# Tuning an antibody interface against YtrA

The starting design is an antibody Fv set against the helix-turn-helix transcriptional repressor YtrA.

Starting design: VH: QVQLVQSGAEVKKPGASVKVSCKAFGYTFTKRIIHWVRQAPGQGLEWVGWIPPDSGIANYAQKFQGRVTMTRDTSISTAYMELSRLRSDDTAVYYCARKDNGEYPYFIWGQGTMVTVSS VL: DIQMTQSPSSVSASVGDRVTIACRASESIDDLLNWYQQRPGKAPQLLIYAADNLKSGVPSRFSGSGSGTDFTLTINSLQPEDFATYYCQQLYSRPITFGGGTKLEIK

Target: MLLDTSGMKPIYIQIAEWIEAEILNGNFLPHDKVYSQYTLADMFTINPATAAKGLTLLAEEDILYSKRGLGKFVTPEAKEIIMDRRKNQTLKQLLEDVVIEAEQLKVDEQELMQLLQETIAKRKGRK

Predicted complex (target, then binder):
Amino acid sequence: MLLDTSGMKPIYIQIAEWIEAEILNGNFLPHDKVYSQYTLADMFTINPATAAKGLTLLAEEDILYSKRGLGKFVTPEAKEIIMDRRKNQTLKQLLEDVVIEAEQLKVDEQELMQLLQETIAKRKGRK
Amino acid sequence: QVQLVQSGAEVKKPGASVKVSCKAFGYTFTKRIIHWVRQAPGQGLEWVGWIPPDSGIANYAQKFQGRVTMTRDTSISTAYMELSRLRSDDTAVYYCARKDNGEYPYFIWGQGTMVTVSS
Amino acid sequence: DIQMTQSPSSVSASVGDRVTIACRASESIDDLLNWYQQRPGKAPQLLIYAADNLKSGVPSRFSGSGSGTDFTLTINSLQPEDFATYYCQQLYSRPITFGGGTKLEIK
């Protein structure tokens, strides 16, 4: 994943969202240590303070916890918190964006529903 | 300073319901999960469930599934726990708590609400 | 569910005594164990987090040890204010579970 430098979303938010996606995908399990601010800074070519701000945001939201001198770790409730937010906010926003684009391209409702059904079917075929 | 203030003691008959409130002070209510824990007289502590105040979508311990409902009102920074079809063994002090994530997670507790179920 | 077993359920001791309380988890919980003190009619108060770290302001006569499944709270040189009930808590997995408690009584 690449960071969006266009200025539409703060970099520290993008770092937090990347870590959340890694948790959802199973790349970080409960109690796994996540990357340090310095490792994230190196990985994404960003200021360590910006990476730290992203990590702090996740700790404030009960997604990460700290062990003093050892770093930040995934909470056992992290995946459910992230999934809950995605269902109630992020997915709804993405659906709104799809509807807006469909209106601009003059894709009617039947056509849009068919495209969605085809996309779902294609994802199931990939395993 | 972080503080959780709970509603007062309740006396109920078997089969009734009780709703306990927990008002939060000193932090951004929507950013922290509220946990509920109970303690029967002379007994240990038992986790009931939790609610993220931003979504309001609660998760319950299996023992309480179907009898407990956790809600919140974000406009007044207050969480609620309602327990239905009360039995005498539901007599307990009910605590709300939140985790402190500044260091290693631990609970910051409300003062507790005594619920007595008697015929 | 991870069961937390505390022993003993109660202990009688005198001011100045050394007391040891055990907590055993049914599965490994690494070091994700907290100890709480509860005085009658009050909410629990944190003593020790992550098995062996004293919370700020807790007297040094309290100490914790252990990892995995076996954990110990030790109180050296008991003081009158230490007569209370003590609980362990695991935060390793859901549901969060507590030990049954140990009541420390004055002899």

Numbering is sequential along each chain. The heavy-chain loops meet an acidic target surface, including Glu60, Asp62, Glu77, Glu80 and Asp84, and reach Tyr65 and Arg68. The light-chain loops touch target His31, Tyr65, Lys67, Glu77 and Glu80.

All structures and binding changes here are computed rather than measured. Each trial is compared with the parent, the best design so far.

## Heavy-chain asparagine 101 to tyrosine

Problem: Asn101 in CDR-H3 hydrogen-bonds to target Asp62. If it became tyrosine, would predicted binding suffer?

Solution: Yes, severely. No reliable pose emerges, but the ring may be too bulky for this polar site.

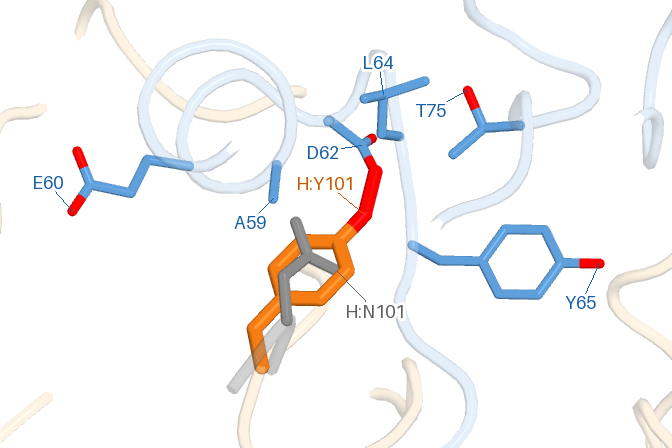
Heavy-chain asparagine 101 (gray) to tyrosine (orange), with target residues including Asp62 and Tyr65 in blue. In every panel, a dashed line is a polar contact in that particular model; some don't hold up in repeat predictions, and the text doesn't count them.

## Heavy-chain glutamate 103 to tyrosine

Problem: Glu103 in CDR-H3 forms a salt bridge with target Arg68. What is the likely effect of tyrosine?

Solution: A predicted loss in binding. The pose is uncertain, so a poorly fitting ring is only a possible explanation.

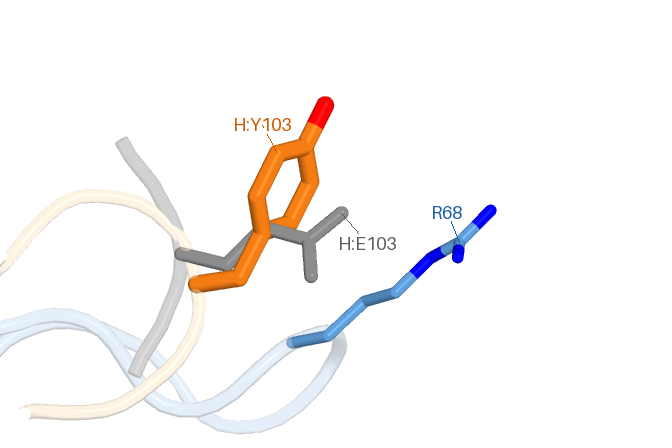
Heavy-chain glutamate 103 to tyrosine, with target Arg68.

## Heavy-chain tryptophan 50 to phenylalanine

Problem: Trp50 in CDR-H2 rests against target Glu77, Glu80 and Ile81. Does phenylalanine weaken predicted binding?

Solution: Yes, greatly. The complex cannot be placed with confidence; perhaps a ring with no hydrogen-bond donor suits these acidic neighbours poorly.

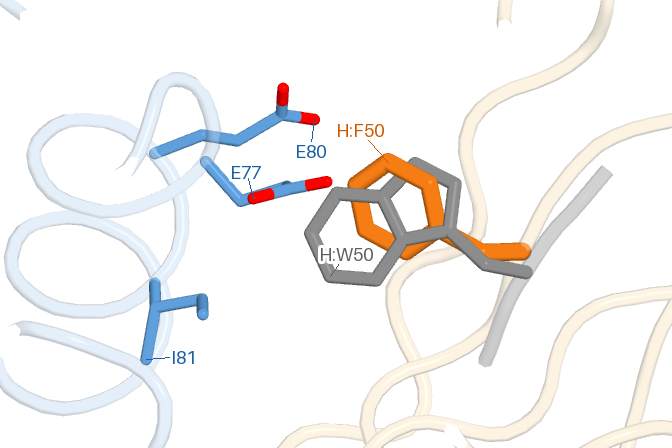
Heavy-chain tryptophan 50 to phenylalanine, with target Glu77, Glu80 and Ile81.

## Heavy-chain proline 52 to leucine

Problem: Pro52 in CDR-H2 has no consistent target contact. If it became leucine, would predicted binding suffer?

Solution: No, it would improve, and the mutation is carried forward. Leucine reaches target Ile81, while heavy-chain Lys31 gains a salt bridge to target Glu61. Added hydrophobic packing probably helps, although heavy-chain Trp50 loses touch with Ile81.

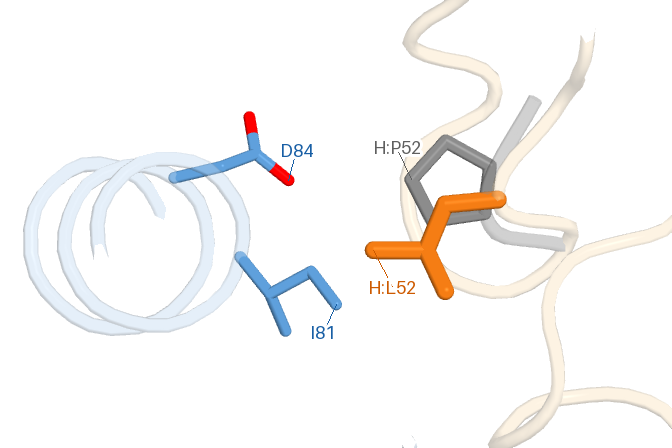
Heavy-chain proline 52 to leucine, with target Ile81 and Asp84.

## Heavy-chain tyrosine 104 to glutamate

Problem: Tyr104 in CDR-H3 makes no lasting contact with the target. What is glutamate likely to do?

Solution: Binding is predicted to fall. Glutamate finds no steady partner either, and small shifts elsewhere leave the loss unexplained.

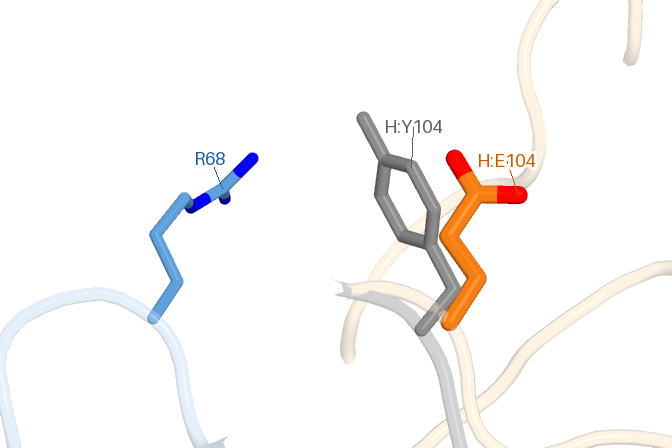
Heavy-chain tyrosine 104 to glutamate, with target Arg68.

## Heavy-chain serine 55 to threonine

Problem: Ser55 in CDR-H2 hydrogen-bonds to target Asp84. Does threonine weaken predicted binding?

Solution: No, it looks unaffected, and the parent stays. Threonine lies against target Arg85 and Asn88, and heavy-chain Asp54 pairs with Arg85, plausibly offsetting the lost bond.

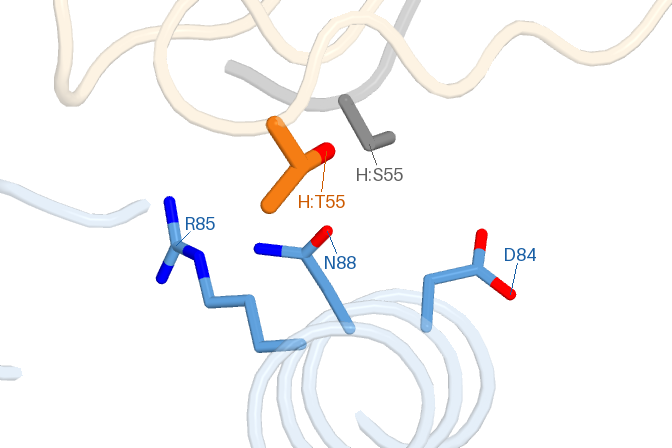
Heavy-chain serine 55 to threonine, with target Asp84, Arg85 and Asn88.

## Heavy-chain asparagine 101 to leucine

Problem: Asn101 now hydrogen-bonds to target Asp62, touches Tyr65 and bonds backbone to backbone with Ser66. If it became leucine, would predicted binding suffer?

Solution: Yes, it would. Leucine touches only target Glu60, suggesting that the polar amide helps seat this loop.

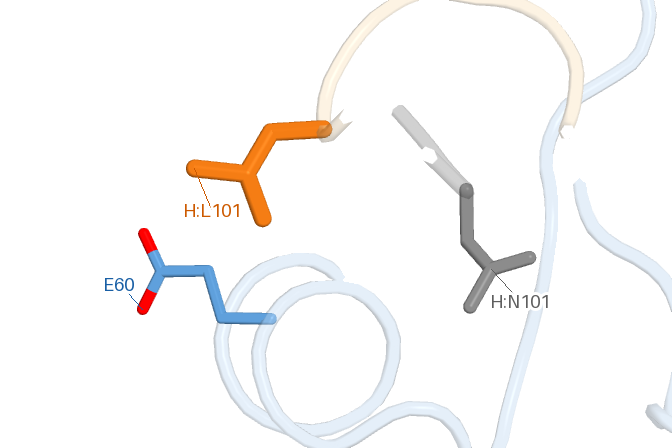
Heavy-chain asparagine 101 to leucine, with target Glu60 and the parent overlaid on the new pose.

## Heavy-chain tryptophan 50 to tyrosine

Problem: Trp50 now contacts target Glu77 and Glu80. What is the likely effect of tyrosine?

Solution: No real change in predicted binding, so tryptophan stays. Tyrosine hydrogen-bonds to Glu80, suggesting that a smaller ring suffices if it carries a donor.

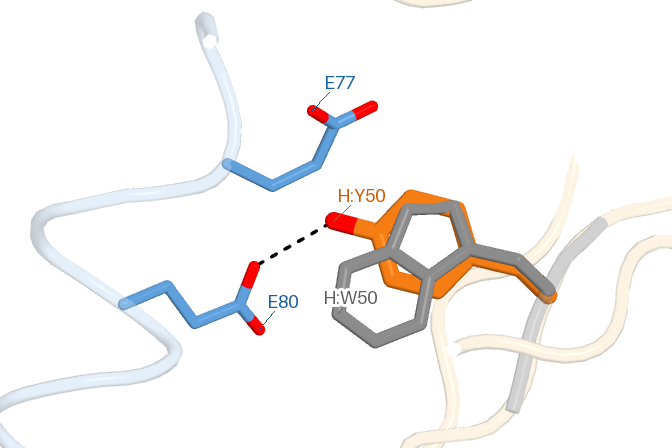
Heavy-chain tryptophan 50 to tyrosine, with target Glu77 and Glu80.

## Heavy-chain proline 105 to glutamine

Problem: Pro105 in CDR-H3 sits against target Tyr65. Does glutamine weaken predicted binding?

Solution: No, it holds steady. Glutamine keeps that contact, so the proline ring seems dispensable, though the parent retains it.

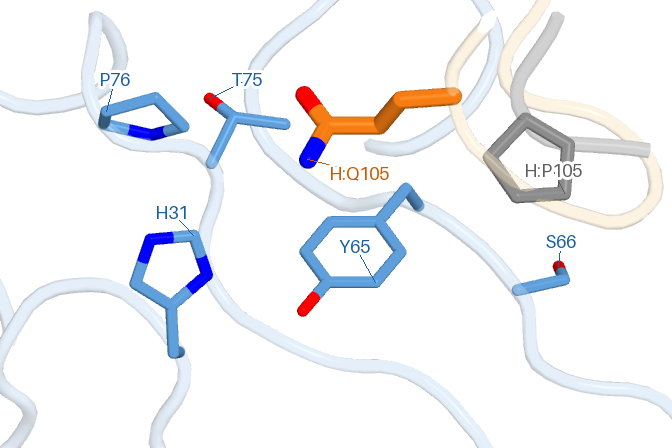
Heavy-chain proline 105 to glutamine, with target His31, Tyr65 and Ser66.

## Heavy-chain leucine 52 to isoleucine

Problem: Leu52 touches target Ile81. If it became isoleucine, would predicted binding suffer?

Solution: No, it would stay level, and leucine remains. Isoleucine meets target Asp84 instead, apparently supplying comparable packing.

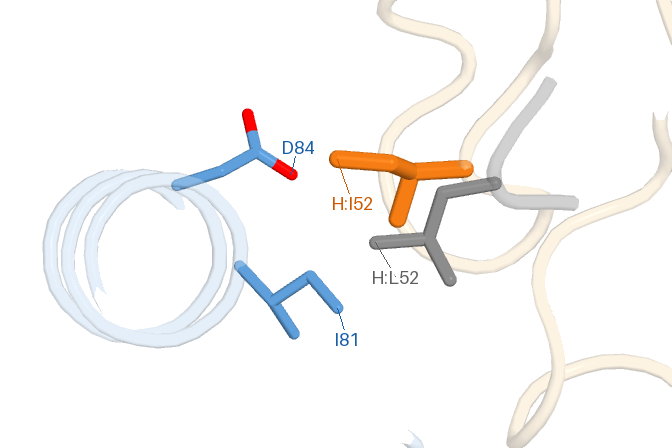
Heavy-chain leucine 52 to isoleucine, with target Ile81 and Asp84.

## Heavy-chain isoleucine 57 to lysine

Problem: Ile57 in CDR-H2 lies against target Glu80 and Asp84. What is lysine likely to do?

Solution: Binding is predicted to improve, making this the new parent. Lysine keeps the Asp84 contact and forms a salt bridge with Glu80, while heavy-chain Lys31 switches from target Glu61 to Glu60. Matching the surface's negative charge probably explains the gain.

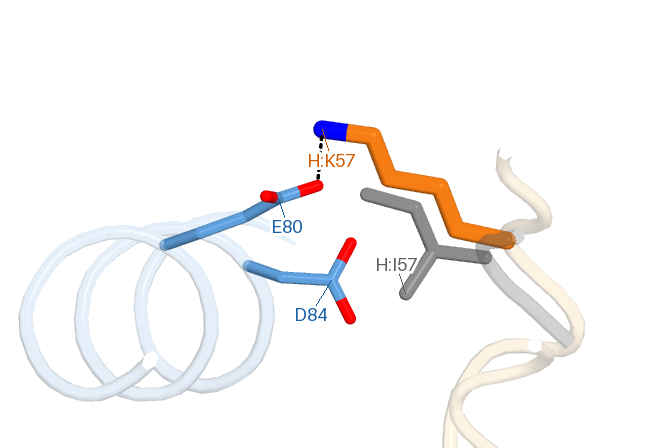
Heavy-chain isoleucine 57 to lysine, with target Glu80 and Asp84.

## Light-chain leucine 32 to arginine

Problem: Leu32 in CDR-L1 nestles against target His31 and Tyr65. Does arginine weaken predicted binding?

Solution: No, it looks unchanged, and leucine stays. Arginine still touches His31 and hydrogen-bonds to Tyr65, but repulsion from target Lys67 may cancel any benefit.

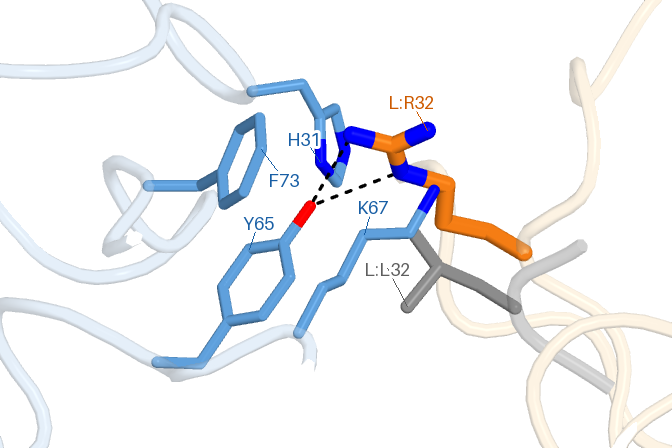
Light-chain leucine 32 to arginine, with target His31, Tyr65 and Lys67.

## Heavy-chain leucine 52 to histidine

Problem: In the current parent, Leu52 rests on target Asp84. If it became histidine, would predicted binding suffer?

Solution: Yes, it would. Histidine touches target Ile81, while heavy-chain Lys31 and Asn101 lose their bonds to target Glu60 and Ala59, respectively. A polar ring may fit less well than a branched aliphatic chain.

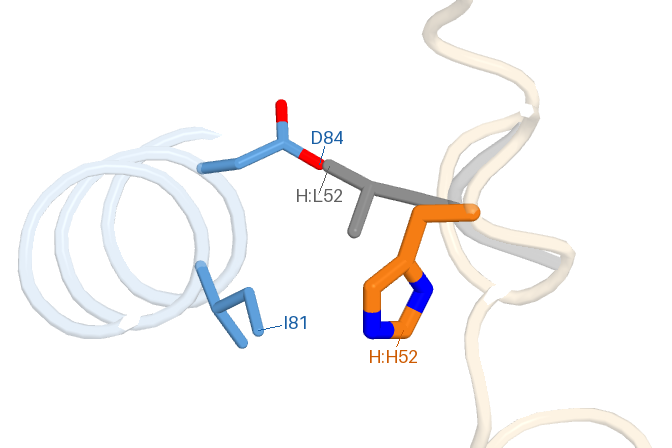
Heavy-chain leucine 52 to histidine, with target Ile81 and Asp84.

## Light-chain arginine 94 to tyrosine

Problem: Arg94 in CDR-L3 touches target Glu77 and forms a salt bridge with Glu80. What is the likely effect of tyrosine?

Solution: A predicted gain in binding, and the mutation is kept. Tyrosine lies against target Pro76 and Glu77 and hydrogen-bonds to the latter. These contacts may outweigh the lost bridge, especially as heavy-chain Lys57 already pairs with Glu80.

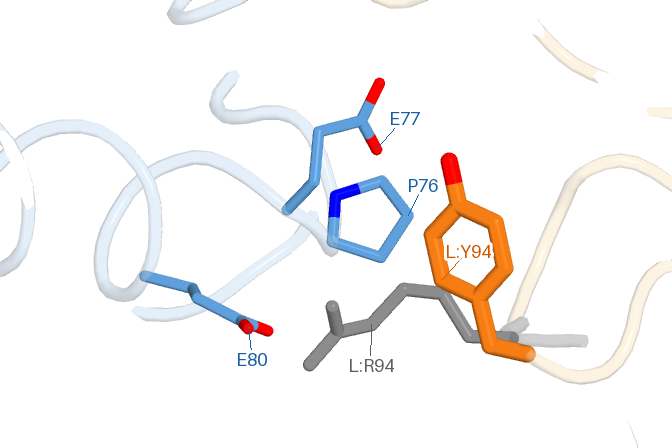
Light-chain arginine 94 to tyrosine, with target Pro76, Glu77 and Glu80.

## Heavy-chain glycine 102 to leucine

Problem: Gly102 in CDR-H3 hydrogen-bonds through its backbone to target Ser66. Does leucine weaken predicted binding?

Solution: No, it is about the same, and glycine stays. Leucine preserves the bond and reaches target Ala59 and Glu60, but polar contacts lost elsewhere, with Ala59, Asp62 and Arg68, probably offset this.

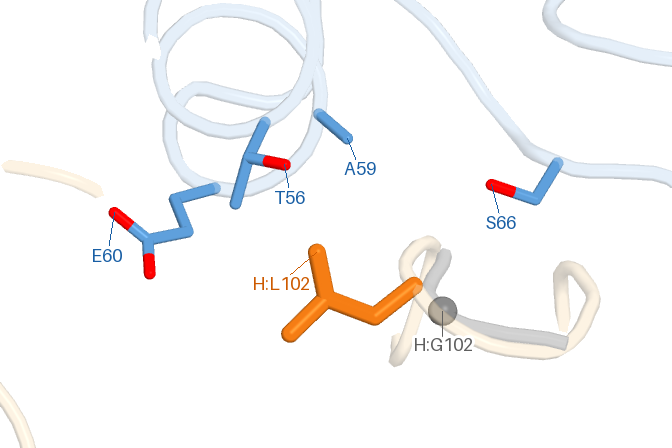
Heavy-chain glycine 102 to leucine, with target Ala59, Glu60 and Ser66.

## Heavy-chain glutamate 103 to valine

Problem: Glu103 holds target Arg68 through a salt bridge and a backbone hydrogen bond. If it became valine, would predicted binding suffer?

Solution: No, it would hold steady, leaving the parent in place. Valine keeps the backbone bond and leans against Arg68, so the charge appears dispensable.

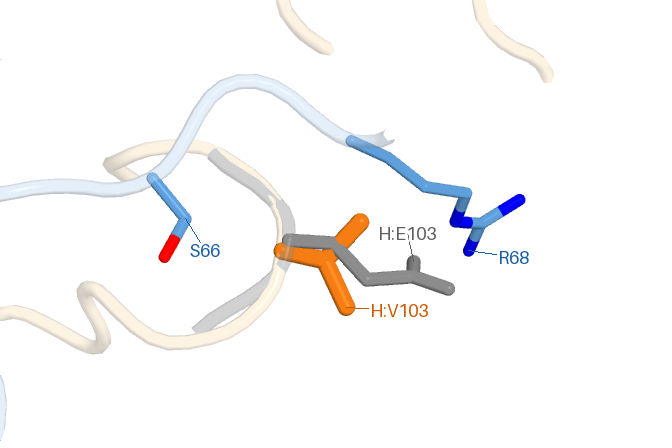
Heavy-chain glutamate 103 to valine, with target Ser66 and Arg68.

## What YtrA wants from a binder

The best design combines heavy-chain proline 52 to leucine, heavy-chain isoleucine 57 to lysine and light-chain arginine 94 to tyrosine. It is predicted to bind far better than the start, with a confidently modelled interface.

Final design: VH: QVQLVQSGAEVKKPGASVKVSCKAFGYTFTKRIIHWVRQAPGQGLEWVGWILPDSGKANYAQKFQGRVTMTRDTSISTAYMELSRLRSDDTAVYYCARKDNGEYPYFIWGQGTMVTVSS VL: DIQMTQSPSSVSASVGDRVTIACRASESIDDLLNWYQQRPGKAPQLLIYAADNLKSGVPSRFSGSGSGTDFTLTINSLQPEDFATYYCQQLYSYPITFGGGTKLEIK

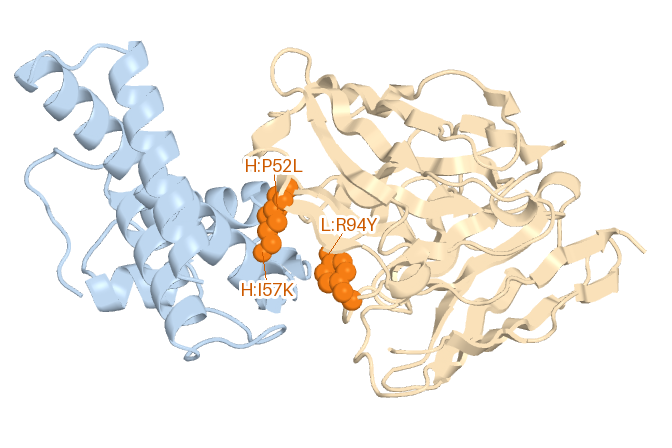
The final complex, with the target pale blue, the antibody pale orange and the mutated side chains as orange spheres.

Along the target's acidic helix from Glu77 to Asp84, the predictions favor a branched aliphatic residue at heavy-chain 52, a positive charge at heavy-chain 57 and an aromatic hydrogen-bond donor at heavy-chain 50 and light-chain 94. Across target Asp62 to Arg68, they favor keeping heavy-chain Asn101 and the CDR-H3 backbone bonds, with some freedom at heavy-chain 102, 103 and 105.

The heavy-chain choices they disfavor are tyrosine or leucine at 101, phenylalanine at 50, histidine at 52, tyrosine at 103 and glutamate at 104. A salt bridge is best judged in context: adding one can improve predicted binding, yet a well-fitted neutral side chain can match or surpass another.